Changing a minibinder against a SnoaL-like protein

Target, a SnoaL-like domain-containing protein from Amycolatopsis: MRHTDVARAEIAELLGDLFAGFESRDWARMADLVAEKVHLDHTSLGAPAPEDLTGEEIVARWRRGLHARKKNFHLLSLPRIRVSGDRAEVAVNCYACNVLDDGLGGGVWECWGRHDISWQHTGNGWQVTAFVFTVAYTRGDERVHTHTLD

Starting binder, 90 residues: GAAEAAERERRLRDLRAGAEAQGLDQDPEVKKQLELAIKSLRAAFANPKQREKALEYLQRFEDAVANGSKDEFKSAYEDFKKAIPFDGSI

Here is the predicted structure of the unmutated complex.
């Protein structure tokens, strides 16, 4: 197996871990999967600008948005993975939904789009260095998407 | 409620139309900022915790458009980016 084939297989597994972590709220695992510095671009979802965050900051962001009183689900396409040395780029289509606990008003929000996720091989293995989402469609209650706890 | 939400949507449409009428969207930076601001304001309006502050920034954008001022618009946009965090995730 070529070196790039091994890297592609590892990144595919880590991509699976990343999205499983969002759903299971495994923030400790998420912290291991992200680099010390991460570029986040959620402007297509409504963020006013891209941000350069520490790994701790991006996990905190995800934790606030995907809090314990929401459920979320992702369905990913087969990823396209390009490896070049110690860097890799992943493109993957994504369906996602958020469901807010009935005690908080309930509701559903759905999103179809594409993740572009950059990775770098560090002393800690492959880690995410950029997380970009491009929306194709959304449906449902935006209040559910933007909901956070106190 | 529903009437207030409809009014906020009308104001966003009027903001875009007003900026176009003033020719502000001929500046590529303002055009990009306008579309990002509209999208981001709509997301912020959906969050009750951010709605009041988002309305303050909508007013600032409306004032900049009424004045035909690219500088006021760009300044409002820079402040807006810092003032309203976006925690929406998927």

The site includes the target's loop around Pro48, a helix bearing Arg61 and Arg64, strands carrying Trp109 and Phe133, and the stretch from Glu142 to Asp150. The binder meets it with two helices and nearby loops, including its tail. All structures and binding outcomes here are computed, and none is confirmed by measurement. Each mutant changes the binder and is compared with the current lead, initially the starting design.

Q: Suppose Phe86→Ala and Gly88→Thr are present. Is the binder poorer?

A: Yes, it is predicted to be poorer. Phe86 lies against target His42, Leu45, Gly46, Ala47 and His145, while alanine reaches only Ala47. Thr88 touches target His145 but loses glycine's backbone hydrogen bond to His42. Either loss could matter.

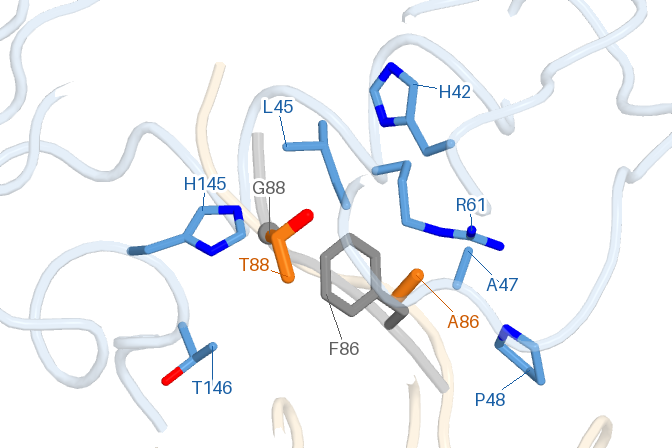
Phe86→Ala and Gly88→Thr near target His42, Ala47 and His145, with old side chains gray, new ones orange and target residues blue. Only one of the repeated predictions is pictured each time, with dashes for its possible hydrogen bonds; only those that persist from model to model count as bonds in the text.

Q: How does predicted affinity respond to Leu36→Thr and Ser89→Thr?

A: It falls. In the second helix, residue 36 shifts from target Thr43 to Pro48, and nearby Lys39 loses its target contacts. Thr89 keeps serine's contacts and adds target Trp62, so the visible losses lie mostly around the helix.

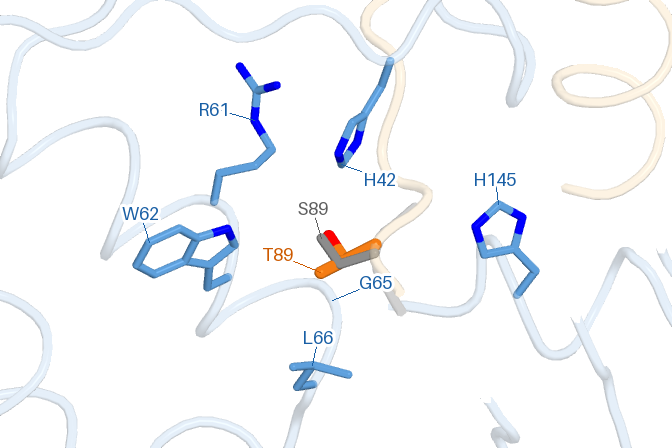
Ser89→Thr beside target Trp62, Leu66 and His145.

Q: Do Lys81→Leu and Ile90→Val help or hurt?

A: They are predicted to hurt. Leu81 keeps lysine's contacts with target Pro48 and Ala49. At the tail's tip, the shorter valine no longer reaches target Trp109 or His115, suggesting an underfilled hydrophobic pocket.

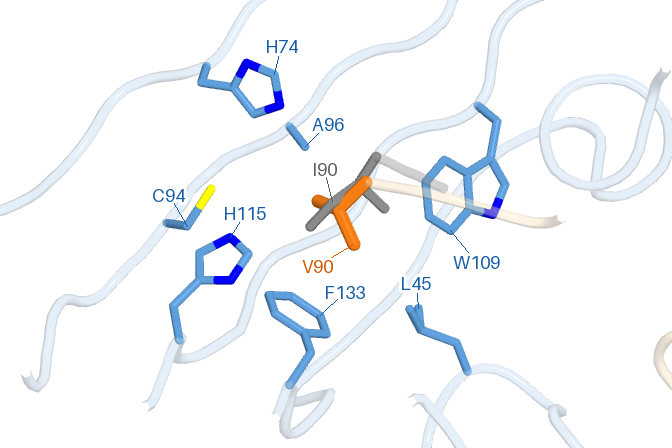
Ile90→Val among target Leu45, Trp109, His115 and Phe133.

Q: Would Ser40→Ala with Lys49→His be a step backward?

A: No, a predicted step forward, and this becomes the current lead. Ala40 stays against target Pro48 but loses serine's hydrogen bond to Gly46. His49 trades a salt bridge with target Asp150 for packing and keeps a bond to Thr148's backbone. Alanine's helix preference may contribute, as may a new bond from binder Asn47 to target Thr148.

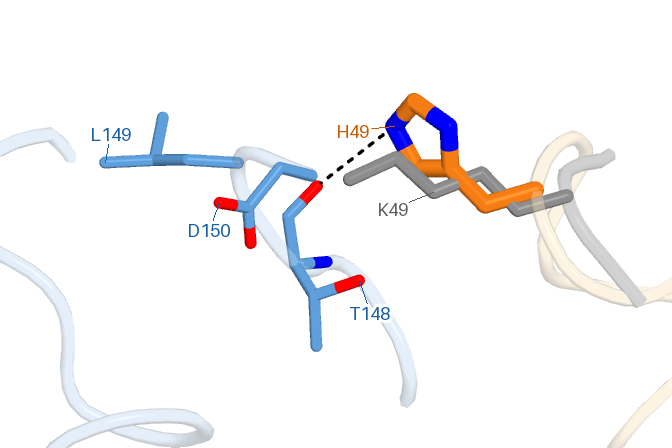
Lys49→His beside target Thr148, Leu149 and Asp150.

Q: Would Ala40→Lys and Asp87→Glu tighten or loosen the grip?

A: Loosen it greatly, the prediction says, though the mutant's placement is too uncertain to read contacts from. In the lead, Ala40 rests on target Pro48 and Asp87 forms salt bridges with target Arg61 and Arg64. Longer side chains may fit either spot poorly.

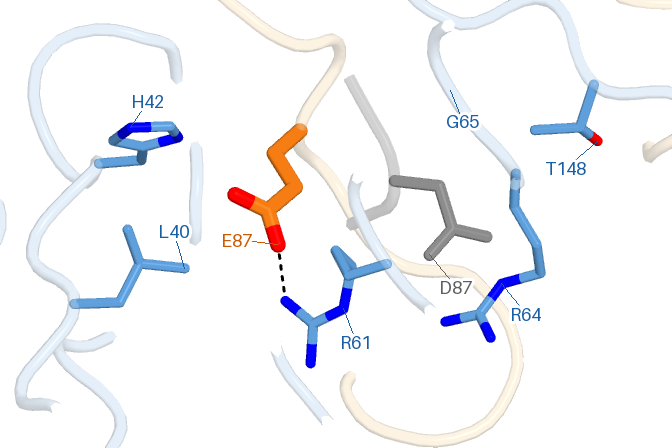
Asp87→Glu near target Arg61 and Arg64.

Q: Suppose Asn47→Gln and His49→Tyr are present. Does binding weaken?

A: Yes, predicted binding is far weaker. Gln47 leaves target Thr148 and hydrogen-bonds to Arg143 and Thr146. Tyr49 only grazes the target, losing histidine's bond to Thr148 and contact with Asp150. This binder loop seems to lose its hold on the target's end.

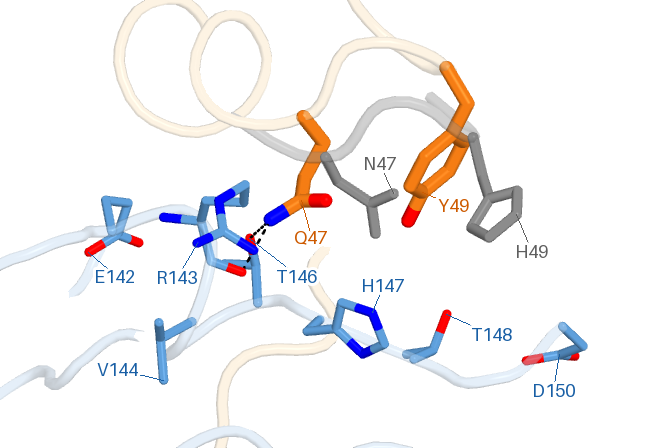
Asn47→Gln and His49→Tyr near target Arg143, Thr146, Thr148 and Asp150.

Q: What do Lys70→Glu and Phe86→Gly do to predicted affinity?

A: It holds about steady, and the lead stays. Binder residue 70 has no lasting target contact in either form. Gly86 loses all the ring's packing but keeps its backbone bond to target Arg61. A new backbone bond from binder Gly88 to target Trp62 may compensate, so the ring appears not to be indispensable.

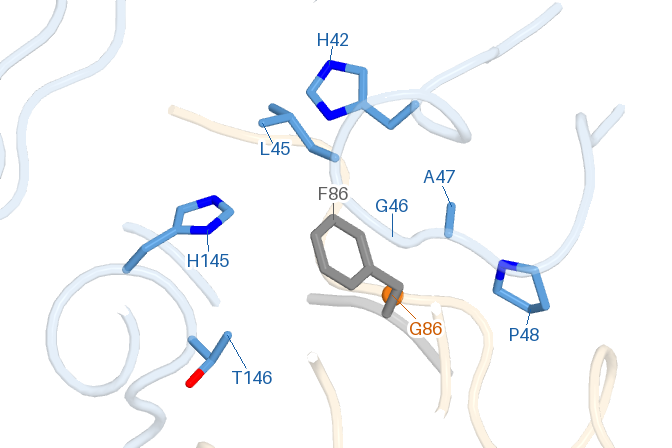
Phe86→Gly beside target His42, Leu45 and His145.

Q: Do Ala43→Val and His49→Lys help or hurt?

A: Neither, as modelled, and they are not kept. Valine turns a glancing contact with target Glu142 into packing, while lysine keeps the bond to target Thr148's backbone but leaves Asp150. These effects may cancel.

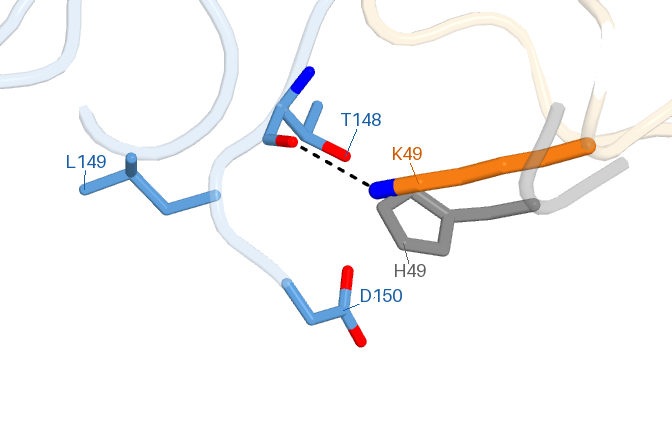
His49→Lys beside target Thr148 and Asp150.

Q: Would Tyr77→Gln with Ser89→Leu set the binder back?

A: Yes, predicted binding worsens sharply. Tyr77, in the fourth helix, hydrogen-bonds to the backbone of target Pro48, a residue glutamine hardly reaches. Leu89 adds contact with target Trp62 but removes a hydroxyl. Either change could be responsible.

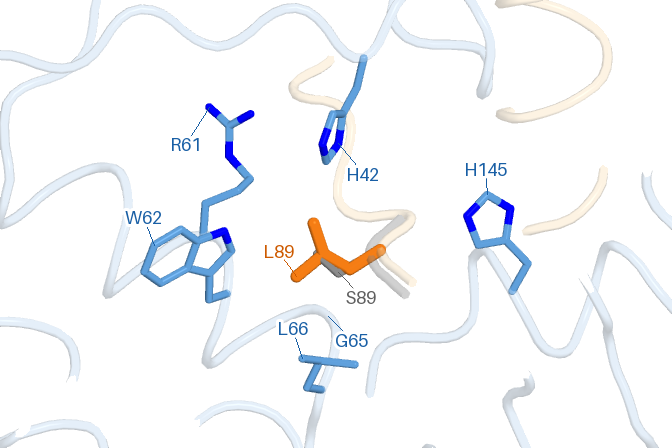
Ser89→Leu near target Trp62, Leu66 and His145.

Q: Would Ala46→Leu and Ile84→Val tighten or loosen the grip?

A: Tighten it, by prediction, and both enter the current lead. Alanine touches only target Glu142, whereas leucine also covers Arg143 and Thr146, plausibly using the nonpolar parts of these polar residues. Residue 84 just brushes target Pro48 in either form, making Leu46 the likelier contributor, though it is not tested alone.

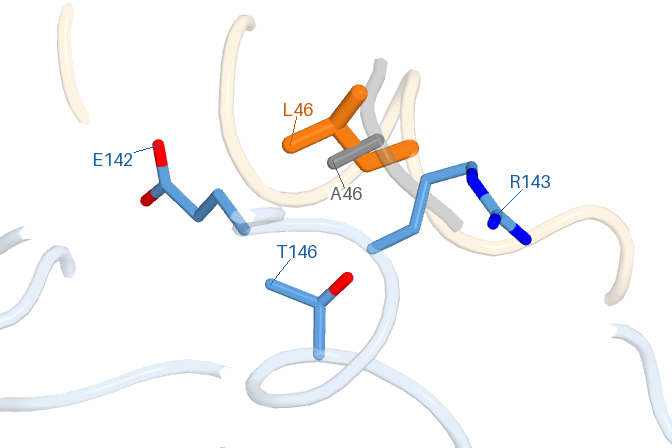
Ala46→Leu against target Glu142, Arg143 and Thr146.

Q: Suppose Leu46→Glu and Ser89→Asn are present. Is this a poorer binder?

A: Yes, far poorer in the model. Glu46 loses target Arg143 and Thr146 and puts a negative charge near target Asp141, where repulsion is likely. Asn89 keeps serine's contacts, although neighboring Ile90 loses a backbone bond to target Asn98.

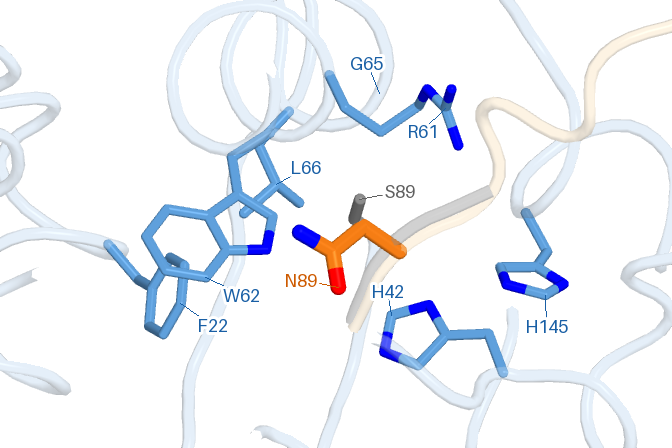
Ser89→Asn near target Leu66 and His145.

Q: Where does predicted affinity go with Leu36→Val and Lys81→Val?

A: It falls steeply, and no reliable bound arrangement emerges. The original residues touch target Thr43 and Pro48, respectively. Valine's branching suits helices poorly, which might unsettle both binder helices, but there are no contacts to confirm this.

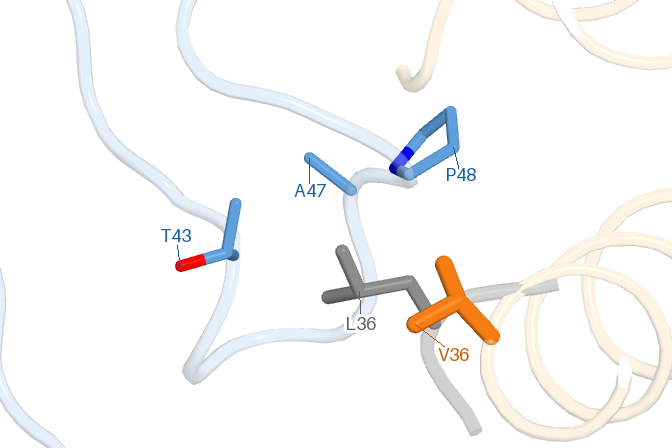
Leu36→Val near target Thr43 and Pro48.

Q: Do Phe86→Tyr and Asp87→Glu help or hurt?

A: They hurt predicted binding. Tyr86 gains hydrogen bonds to target Leu45 and His145 but loses His42 and the backbone bond to Arg61. Glu87 keeps its salt bridge with target Arg64 and loses the one with Arg61, suggesting aspartate's length suits the pair better.

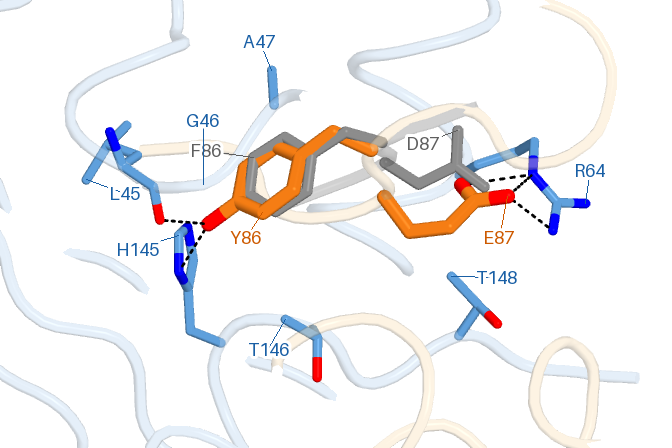
Phe86→Tyr and Asp87→Glu near target Leu45, Arg64 and His145.

Q: Would Ala43→Val with Lys81→Ala be a step backward?

A: No, a computed step forward, giving a new current lead. Val43 only skims the target, and Ala81 keeps lysine's contact with target Pro48. Elsewhere, binder Tyr77 settles against that proline and Ser89 bonds to target Lys70, while Asp87 loses some packing. Any benefit may therefore be indirect.

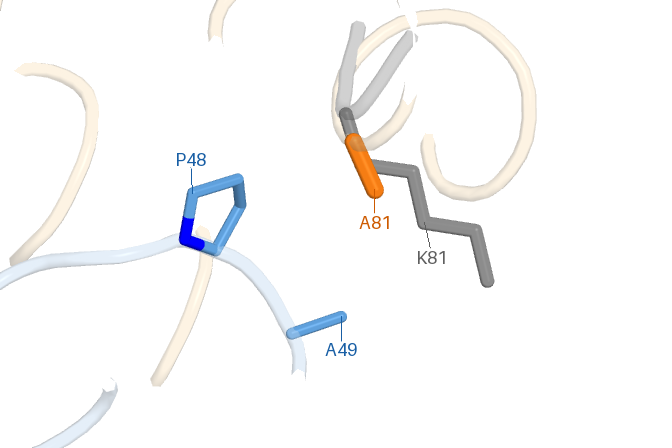
Lys81→Ala beside target Pro48 and Ala49.

Q: Would Ala81→Gly and Ile90→Ala tighten or loosen the grip?

A: They are expected to loosen it. Gly81 nearly loses target Pro48 and may destabilize its helix. Ala90 still touches target Leu45 and Phe133 but, like valine earlier, misses Trp109.

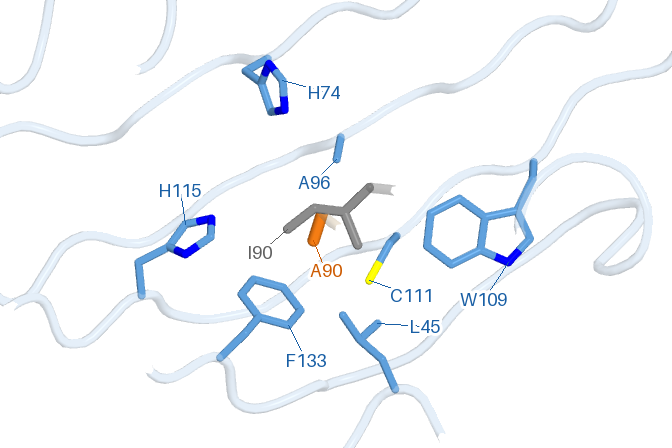
Ile90→Ala among target Leu45, Trp109 and Phe133.

Q: Suppose Ala40→Ser and His49→Lys are present. Does the binder become poorer?

A: Yes, predicted binding is much poorer. Ser40 regains its bond to target Gly46, but Lys49 loses target Leu149, and binder Lys39 and Asn47 each lose a bond to the target's backbone. This reversal supports Ala40 and His49 as a pair without separating their effects.

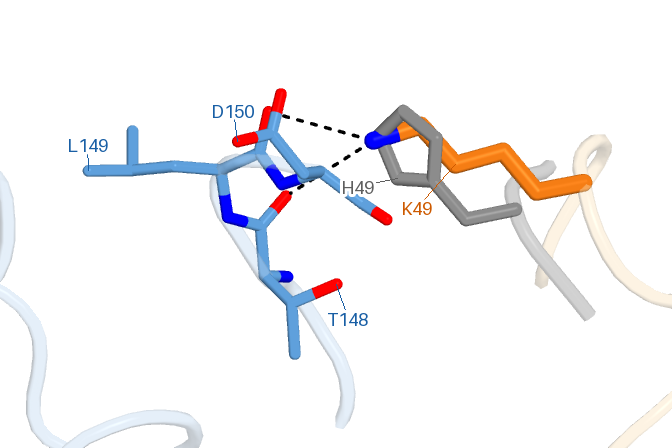
His49→Lys near target Thr148, Leu149 and Asp150.

The best design carries Ser40→Ala, Ala43→Val, Ala46→Leu, Lys49→His, Lys81→Ala and Ile84→Val. Its modelled interface is confident, and it is predicted to bind far better than the starting design.

Final sequence: GAAEAAERERRLRDLRAGAEAQGLDQDPEVKKQLELAIKALRVAFLNPHQREKALEYLQRFEDAVANGSKDEFKSAYEDFAKAVPFDGSI

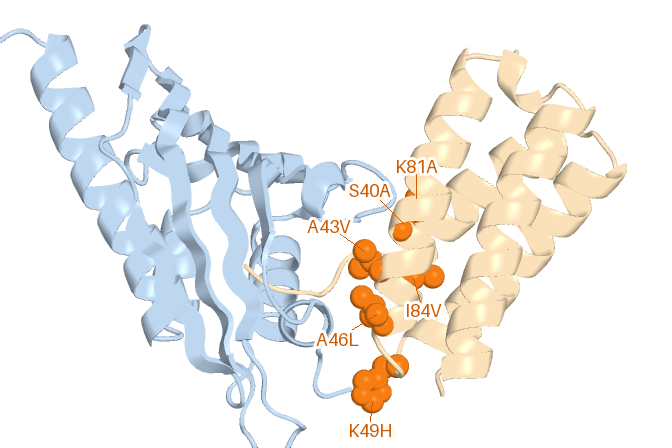
The final complex, with the target pale blue, the binder pale orange and side chains that differ from the start as orange spheres.

Q: What does this target want from a binder?

A: Every mutant pairs two changes, so individual preferences are inferred. Around target Pro48, the predictions favor small alanines at binder positions 40 and 81 beside aromatic Tyr77 and Phe80, with Leu36 on nearby target Thr43. Along the target's last stretch, they favor hydrophobic Leu46, with Asn47 and His49 supplying hydrogen bonds.

In the binder's tail, they favor short, acidic Asp87 at the target's arginines, small, polar Ser89, and Ile90 reaching target Trp109. Phe86 packs widely, though one glycine mutant does about as well.

The predictions discourage a negative charge at binder position 46, longer side chains at 87 or 89, and shorter ones at 36 or 90. An added hydrogen bond or contact does not by itself ensure better predicted binding.